Target, a putative leucine-rich repeat receptor-like protein kinase from fabids (possibly one domain of it): MKVTEKCDVYSFGVVSLELLMGKHPQELLLSLQSGEDIDMLLTDVLDKRPAPPAGPVEQSLVLATSLSLACIHENPISRPTMHQVAAQLSAASTHMSPPASFHTLTLRNLMDML
Starting binder, a 77-residue minibinder: MKEEEVLLLIKIIGVLFKAASLVSSKASKKKKKKAVKELEELLEEVEEKYKKGEVSSSIEKAAKEAYEIAKEKLEKQ
All structures and effects here are computed, not measured: each effect rests on how a structure prediction model scores the interface, and whether any design really binds is unknown.

What happens when the starting binder takes two replacements, Leu9Ile in helix 1 and Glu65Lys in helix 3? Leu9 lies against the target's Leu19 and Leu20, while Glu65 sits close to the target's Glu18, negative facing negative.
Result: computed binding goes up, and both replacements are carried forward. Ile9 keeps the same two leucine contacts. Lys65 now forms a salt bridge with Glu18, so swapping a repulsion for an attraction is a likely reason, though the pair was tested together.

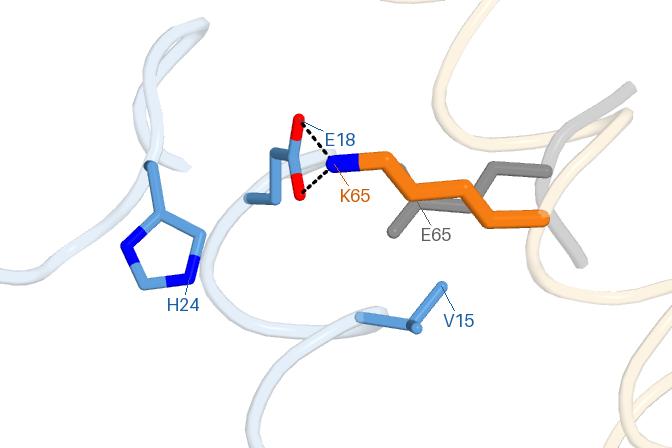
Glu65Lys in close-up, old side chain gray, new one orange, and the target's Val15, Glu18 and His24 blue. The close-ups each come from a single predicted structure, whose polar contacts are dashed; some don't hold up in repeat predictions, and the text doesn't count them.

Can a side chain be added where there is none? The next candidate carries one replacement, Gly14Thr, in the middle of helix 1. Gly14 only grazes the target's Leu89.
Result: computed binding goes up again, and Thr14 joins the best design so far. Thr14 now rests firmly against Leu89. With a single replacement the effect belongs to this position, and the added contact probably explains it.

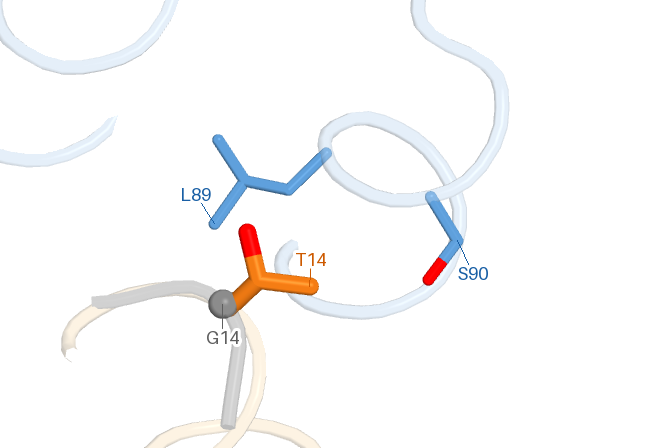
Gly14Thr beside the target's Leu89 and Ser90.

How much does the shape of the greasy side chains in helix 1 matter? This candidate combines Phe17Ile and Ala20Ile. Phe17 reaches the target's Phe12, Cys71, Met82, Val85 and Ala86; Ala20 touches Phe12 and Met82.
Result: computed binding goes down, and neither replacement is kept. Ile17 loses Cys71, and Ile20 loses Phe12 despite being larger than alanine. Ile17 is smaller than phenylalanine and has no aromatic ring, which may contribute, but the two effects can't be separated.

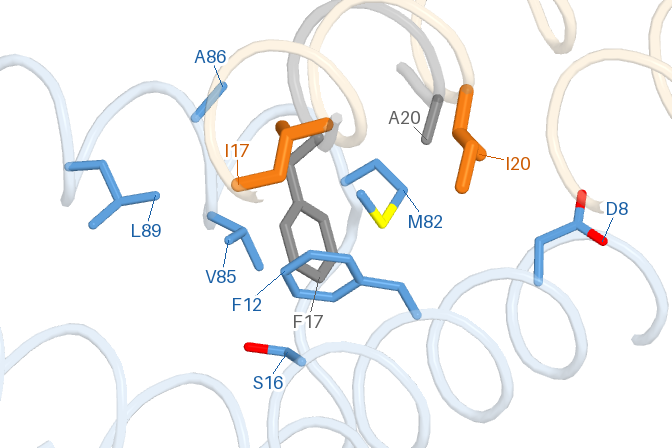
Phe17Ile and Ala20Ile near the target's Phe12, Met82, Val85 and Ala86.

Would greasier side chains serve helix 1 better? Here Thr14Ile joins Leu16Phe. Thr14 lies against the target's Leu89, and Leu16 against its Phe12.
Result: computed binding is essentially unchanged, so the best design so far stays as it is. Phe16 adds contact with Val15, but Ile14 now merely brushes Leu89. These shifts may offset each other; the pair can't show it.

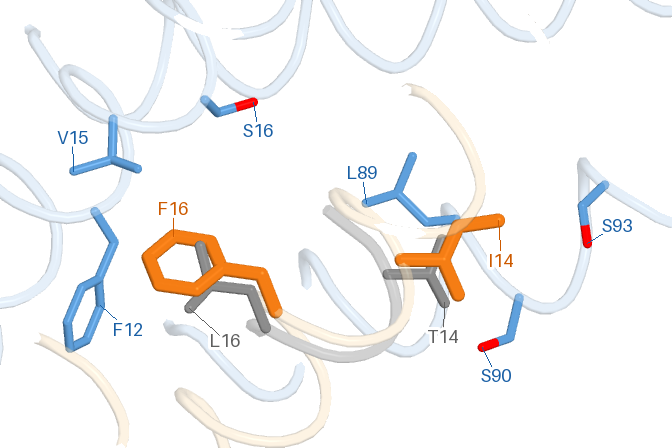
Thr14Ile and Leu16Phe near the target's Phe12, Val15 and Leu89.

What if the chain's first residue changes along with two helix 1 positions? The replacements are Met1Asn, Leu16Trp and Lys18Thr. Met1, in the leading loop, touches the target's Asp47 and pairs backbone to backbone with its Arg49. Leu16 meets Phe12, and Lys18 just skims Ala86 and Ser90.
Result: computed binding goes down, and all three are dropped. Asn1 has no steady contact with the target, while Trp16 gains Val15 and Thr18 skims the same residues as before. The lost anchoring at position 1 is a plausible cause, but not an isolated one.

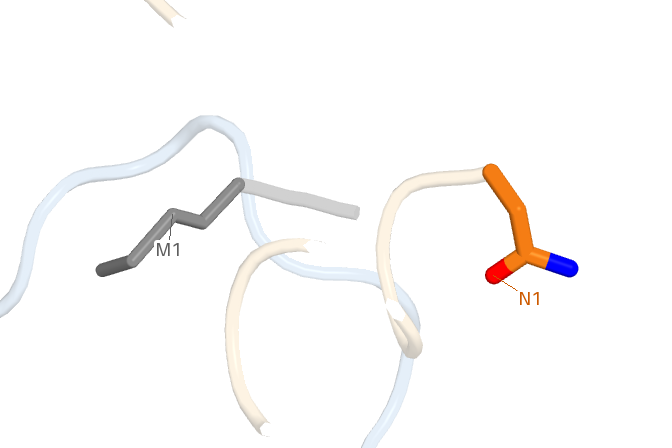
Met1Asn, with the old binder laid onto the new pose and no target residue near enough to draw.

Is there room for large aromatic rings? This candidate has Thr14Trp and Ala20Phe in helix 1 and Ile59Val in helix 3. Thr14 rests on the target's Leu89, Ala20 on its Phe12 and Met82, and Ile59 hardly meets its Leu19.
Result: computed binding goes down, and the best design so far is kept. Trp14 holds on to Leu89, and Phe20 adds Asp8 to its contacts, yet the neighboring Phe17 loses Cys71 and Ser21 loses Met82 and His83. The bulkier side chains may disturb their neighbors, though which one is responsible is unclear.

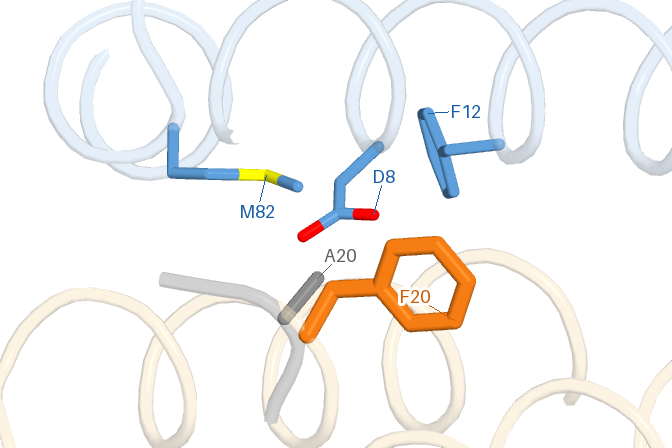
Ala20Phe beside the target's Asp8, Phe12 and Met82.

How much depends on the charge at position 65? The only replacement is Lys65Thr, in helix 3. Lys65 touches the target's Val15 and forms the salt bridge with its Glu18.
Result: computed binding goes down, and Lys65 stays. Thr65 scarcely reaches Val15 and has no charge to offer Glu18. The binder's Glu5 picks up a salt bridge with the target's Arg49, but that doesn't make up the difference. As a lone replacement, this ties the drop to position 65, with the lost charge pairing a likely reason.

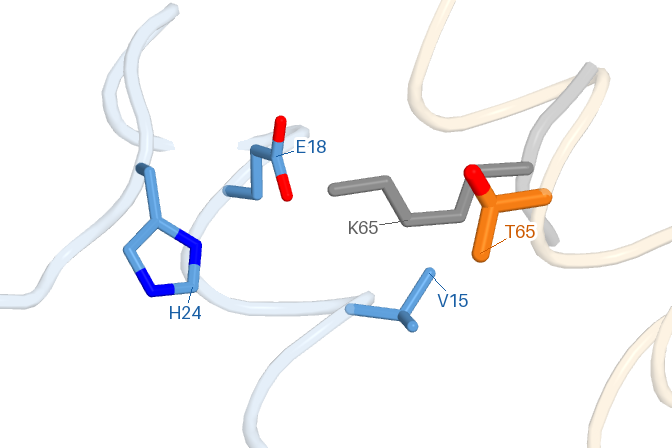
Lys65Thr near the target's Val15, Glu18 and His24.

What if the charge is reversed at two positions? This candidate pairs Lys18Glu in helix 1 with Lys65Glu in helix 3. Lys18 barely meets the target's Ala86 and Ser90; Lys65 is the partner of Glu18.
Result: computed binding goes down, and both lysines remain. Glu18 of the binder gains a hydrogen bond with the target's Ser90, but Glu65 again sets a negative charge near the target's own Glu18. That repulsion is the likelier problem, although the replacements were made together.

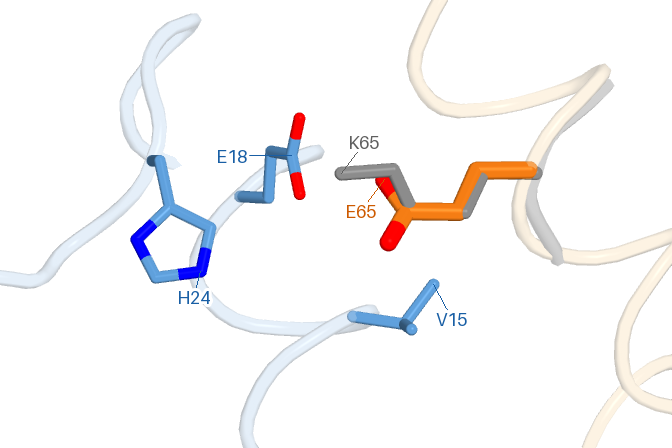
Lys65Glu near the target's Val15, Glu18 and His24.

Does the start of helix 1 need a charged side chain? The candidate is Glu3Thr alone. Glu3 lies against the target's Val57.
Result: computed binding barely moves, and Glu3 is retained. Thr3 keeps the Val57 contact. Since that contact doesn't involve charge, losing the acid may cost little.

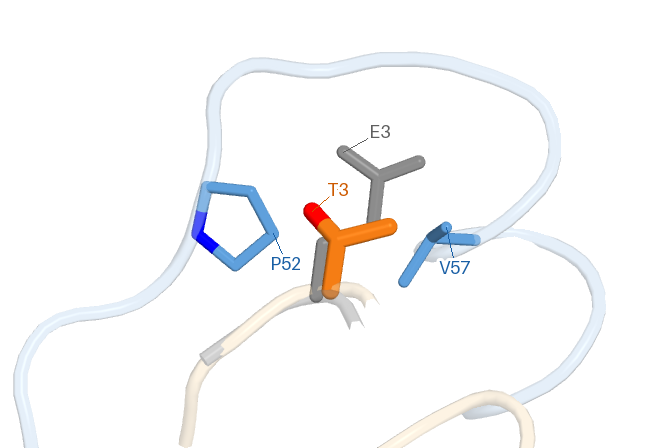
Glu3Thr beside the target's Pro52 and Val57.

How does Lys18Glu behave with a different partner? Here it comes with Glu40Leu in helix 2. Lys18 only grazes the target's Ala86 and Ser90, and Glu40 has no steady contact with the target.
Result: computed binding stays about level, and neither replacement is adopted. The acid at position 18 again forms a hydrogen bond with Ser90, while Leu40 remains away from the target. A new bond at the edge brings no visible benefit here, and the contacts don't say why.

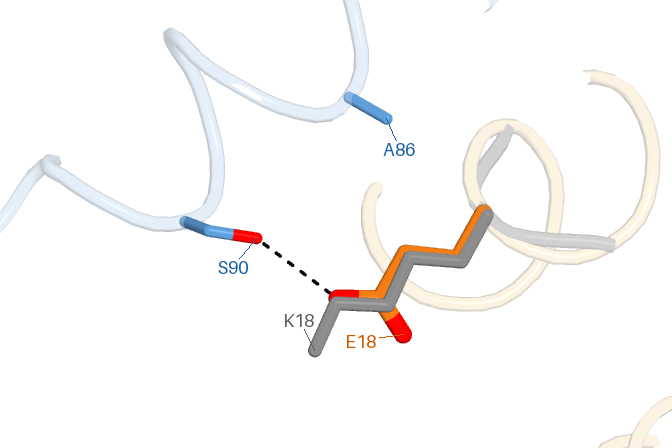
Lys18Glu near the target's Ala86 and Ser90.

Can helix 3 reach further with a long, charged side chain? This candidate combines Ala62Lys with Thr14Ile in helix 1. Ala62 touches the target's Glu18 and Leu19, and Thr14 its Leu89.
Result: computed binding goes down, and the best design so far is unchanged. Lys62 keeps both contacts and adds Gly22, but Ser58 of the binder loses its contact with that glycine and its hydrogen bond to the glycine's backbone. Ile14 still meets Leu89. Lys62 may be displacing Ser58, but the pair leaves this open.

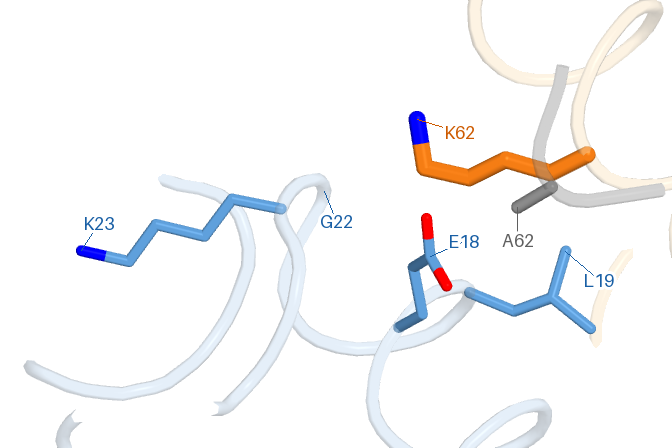
Ala62Lys near the target's Glu18, Leu19, Gly22 and Lys23.

What follows from replacing two small residues with isoleucine? The replacements are Ala20Ile in helix 1 and Ser58Ile in helix 3. Ala20 sits on the target's Phe12 and Met82; Ser58 touches Gly22 and hydrogen-bonds to its backbone.
Result: computed binding goes down, and both are left out. Ile20 keeps its two contacts, and Ile58 adds Lys23. Isoleucine's side chain can't form the hydrogen bond that serine made, which may matter, but Ile20 could share the blame.

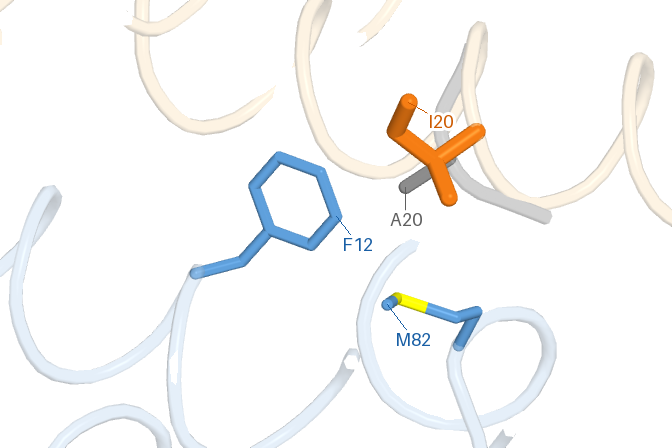
Ala20Ile beside the target's Phe12 and Met82.

Could one side chain shrink while another grows? This candidate has Val6Ala in helix 1 and Ala62Tyr in helix 3. Val6 touches the target's Val57 and Leu61; Ala62 touches its Glu18 and Leu19.
Result: computed binding goes up, and both replacements join the best design so far. Ala6 keeps only Leu61. Tyr62 keeps Glu18 and Leu19, adds Lys23 and hydrogen-bonds to the backbone of His24. Tyrosine's mix of aromatic ring and polar group seems to suit this spot, though Ala6 was never tested alone.

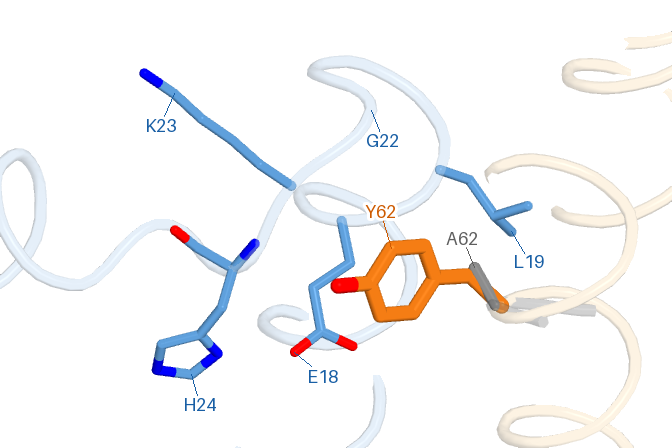
Ala62Tyr among the target's Glu18, Leu19, Lys23 and His24.

Does the branching of a greasy side chain matter in helix 3? The one replacement is Ile69Leu. Ile69 lies against the target's Phe12.
Result: computed binding is nearly the same, and Ile69 stays. Leu69 keeps Phe12 and adds Ser11. The two side chains are equally greasy and alike in size, which fits the small effect.

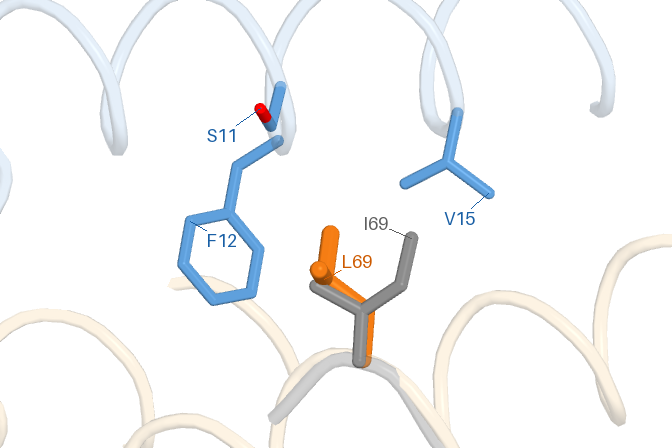
Ile69Leu near the target's Ser11, Phe12 and Val15.

What if position 20 loses its side chain altogether? Ala20Gly is tested alone. Ala20 touches the target's Phe12 and Met82.
Result: computed binding hardly changes, and Ala20 is kept for now. Gly20 barely meets either residue, so the alanine's small contact seems to be worth little.

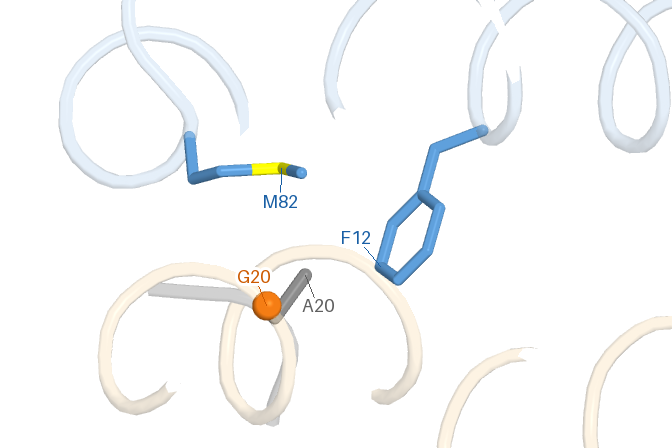
Ala20Gly beside the target's Phe12 and Met82.

How do a polar side chain at position 20 and a greasy one at 62 perform together? The replacements are Ala20Asn and Tyr62Leu. Ala20 meets the target's Phe12 and Met82; Tyr62 contacts Glu18, Leu19 and Lys23 and hydrogen-bonds to the backbone of His24.
Result: computed binding drops steeply, and both are rejected. Asn20 keeps its contacts, but Leu62 loses Lys23 and the hydrogen bond while gaining Val15. Leucine has no polar group to replace tyrosine's, a likely part of the loss, with Asn20's share unknown.

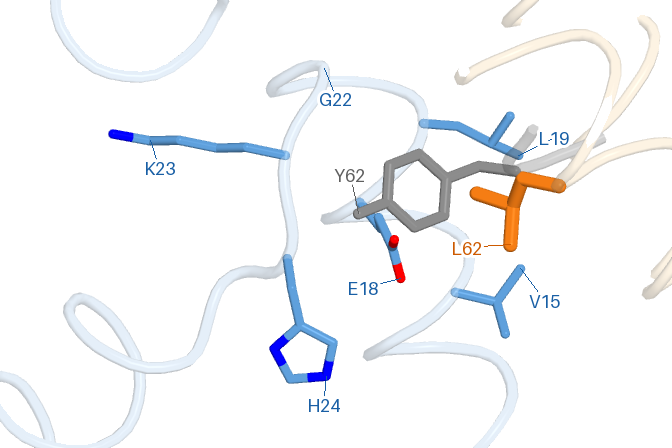
Tyr62Leu among the target's Val15, Glu18, Leu19, Lys23 and His24.

Can three positions take larger side chains at once? This candidate has Leu7Phe in helix 1 with Ala63Gln and Ala66His in helix 3. Leu7 lies on the target's Val57, Ala63 barely reaches Leu19, and Ala66 touches Val15.
Result: computed binding falls sharply, and none is kept. Phe7 adds Pro56 and His66 keeps Val15, but Gln63 has no steady contact, and the binder's Ile69 and Ala70 both lose Phe12. The added bulk may unsettle helix 3; the culprit can't be singled out.

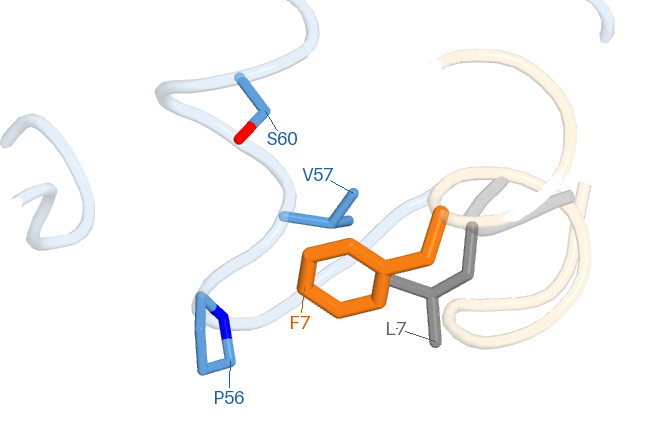
Leu7Phe near the target's Pro56, Val57 and Ser60.

What does Ala20Gly do in the company of Glu3Val and Ser24Gln, all in helix 1? Glu3 touches the target's Val57, Ala20 its Phe12 and Met82, and Ser24 its Glu5.
Result: computed binding goes up, and all three are carried forward. Val3 moves to Pro53, and Gly20 only skims its old partners. Gln24 keeps Glu5, hydrogen-bonds to its backbone, adds Met82 and forms a hydrogen bond with Asp8. Glutamine's longer polar side chain may well help, but no candidate tests it alone.

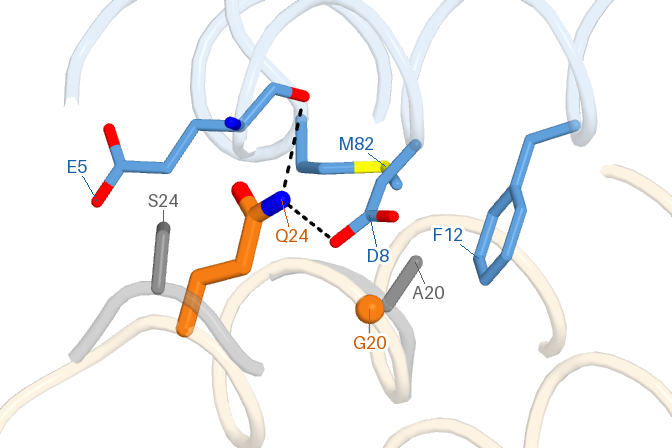
Ser24Gln and Ala20Gly near the target's Glu5, Asp8, Phe12 and Met82.

Do the lysines at the edge of the interface matter? The replacements are Lys2Ile in the leading loop and Lys18Arg in helix 1. Lys2 brushes the target's Arg49 and Pro50; Lys18 brushes Ala86 and Ser90.
Result: computed binding stays about the same, and neither is adopted. Ile2 grazes Arg49 and Ala51, and Arg18 grazes what Lys18 did. Such light contacts plausibly leave little to win or lose.

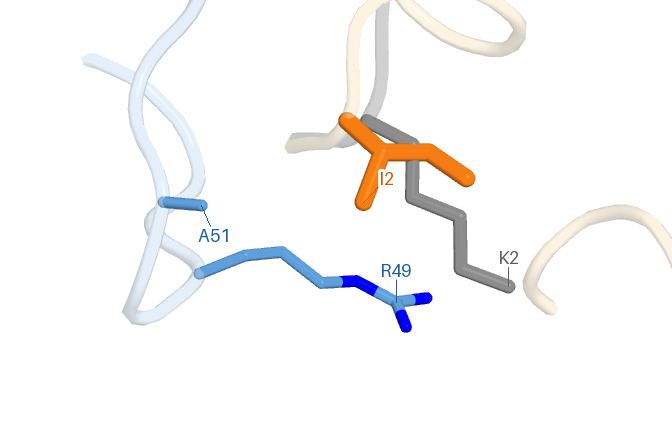
Lys2Ile near the target's Arg49 and Ala51.

The best design overall is therefore the one that gained Val3, Gly20 and Gln24, on top of Ala6, Ile9, Thr14, Tyr62 and Lys65. Its computed binding is far above that of the starting binder.
Final binder: MKVEEALLIIKIITVLFKAGSLVQSKASKKKKKKAVKELEELLEEVEEKYKKGEVSSSIEKYAKKAYEIAKEKLEKQ

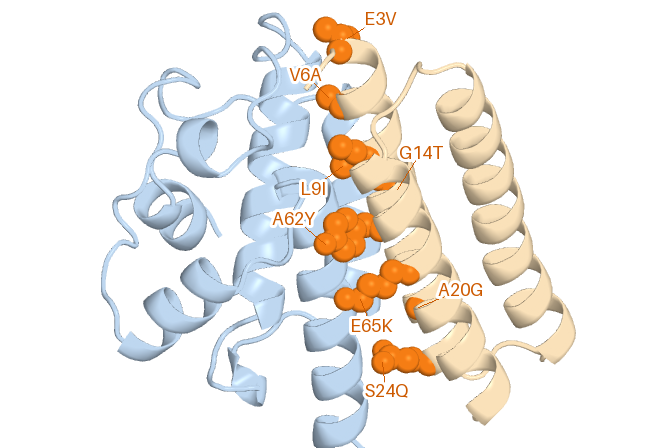
The whole final complex, target pale blue and binder pale orange, with side chains that differ from the start as orange spheres.

What does this target want from a binder? The predictions favor two helices, 1 and 3, that share the work. Helix 1 supplies greasy side chains: Ile9 and Ile13 toward the target's Leu20, and Phe17 in a cluster around Phe12 and Met82. Replacing Phe17 with isoleucine accompanied a loss, though not alone. Position 14 favors threonine over glycine, while isoleucine and tryptophan brought no gain in mixed candidates. Position 20 is best kept small: glycine is tolerated, whereas isoleucine, phenylalanine and asparagine appeared only in candidates that lost ground, always with companions.

In helix 3, position 65 wants a positive charge facing the target's Glu18, the clearest lesson here, and Lys73 pairs similarly with Asp8, though it was never varied. Position 62 appears to favor tyrosine over lysine or leucine, and position 69 accepts either isoleucine or leucine. Gln24 looks promising but unproven by itself. Avoid negative charge near Glu18, and be wary of adding bulk where the helices already fit closely. Positions 2 and 18, at the edge, seem to offer little either way.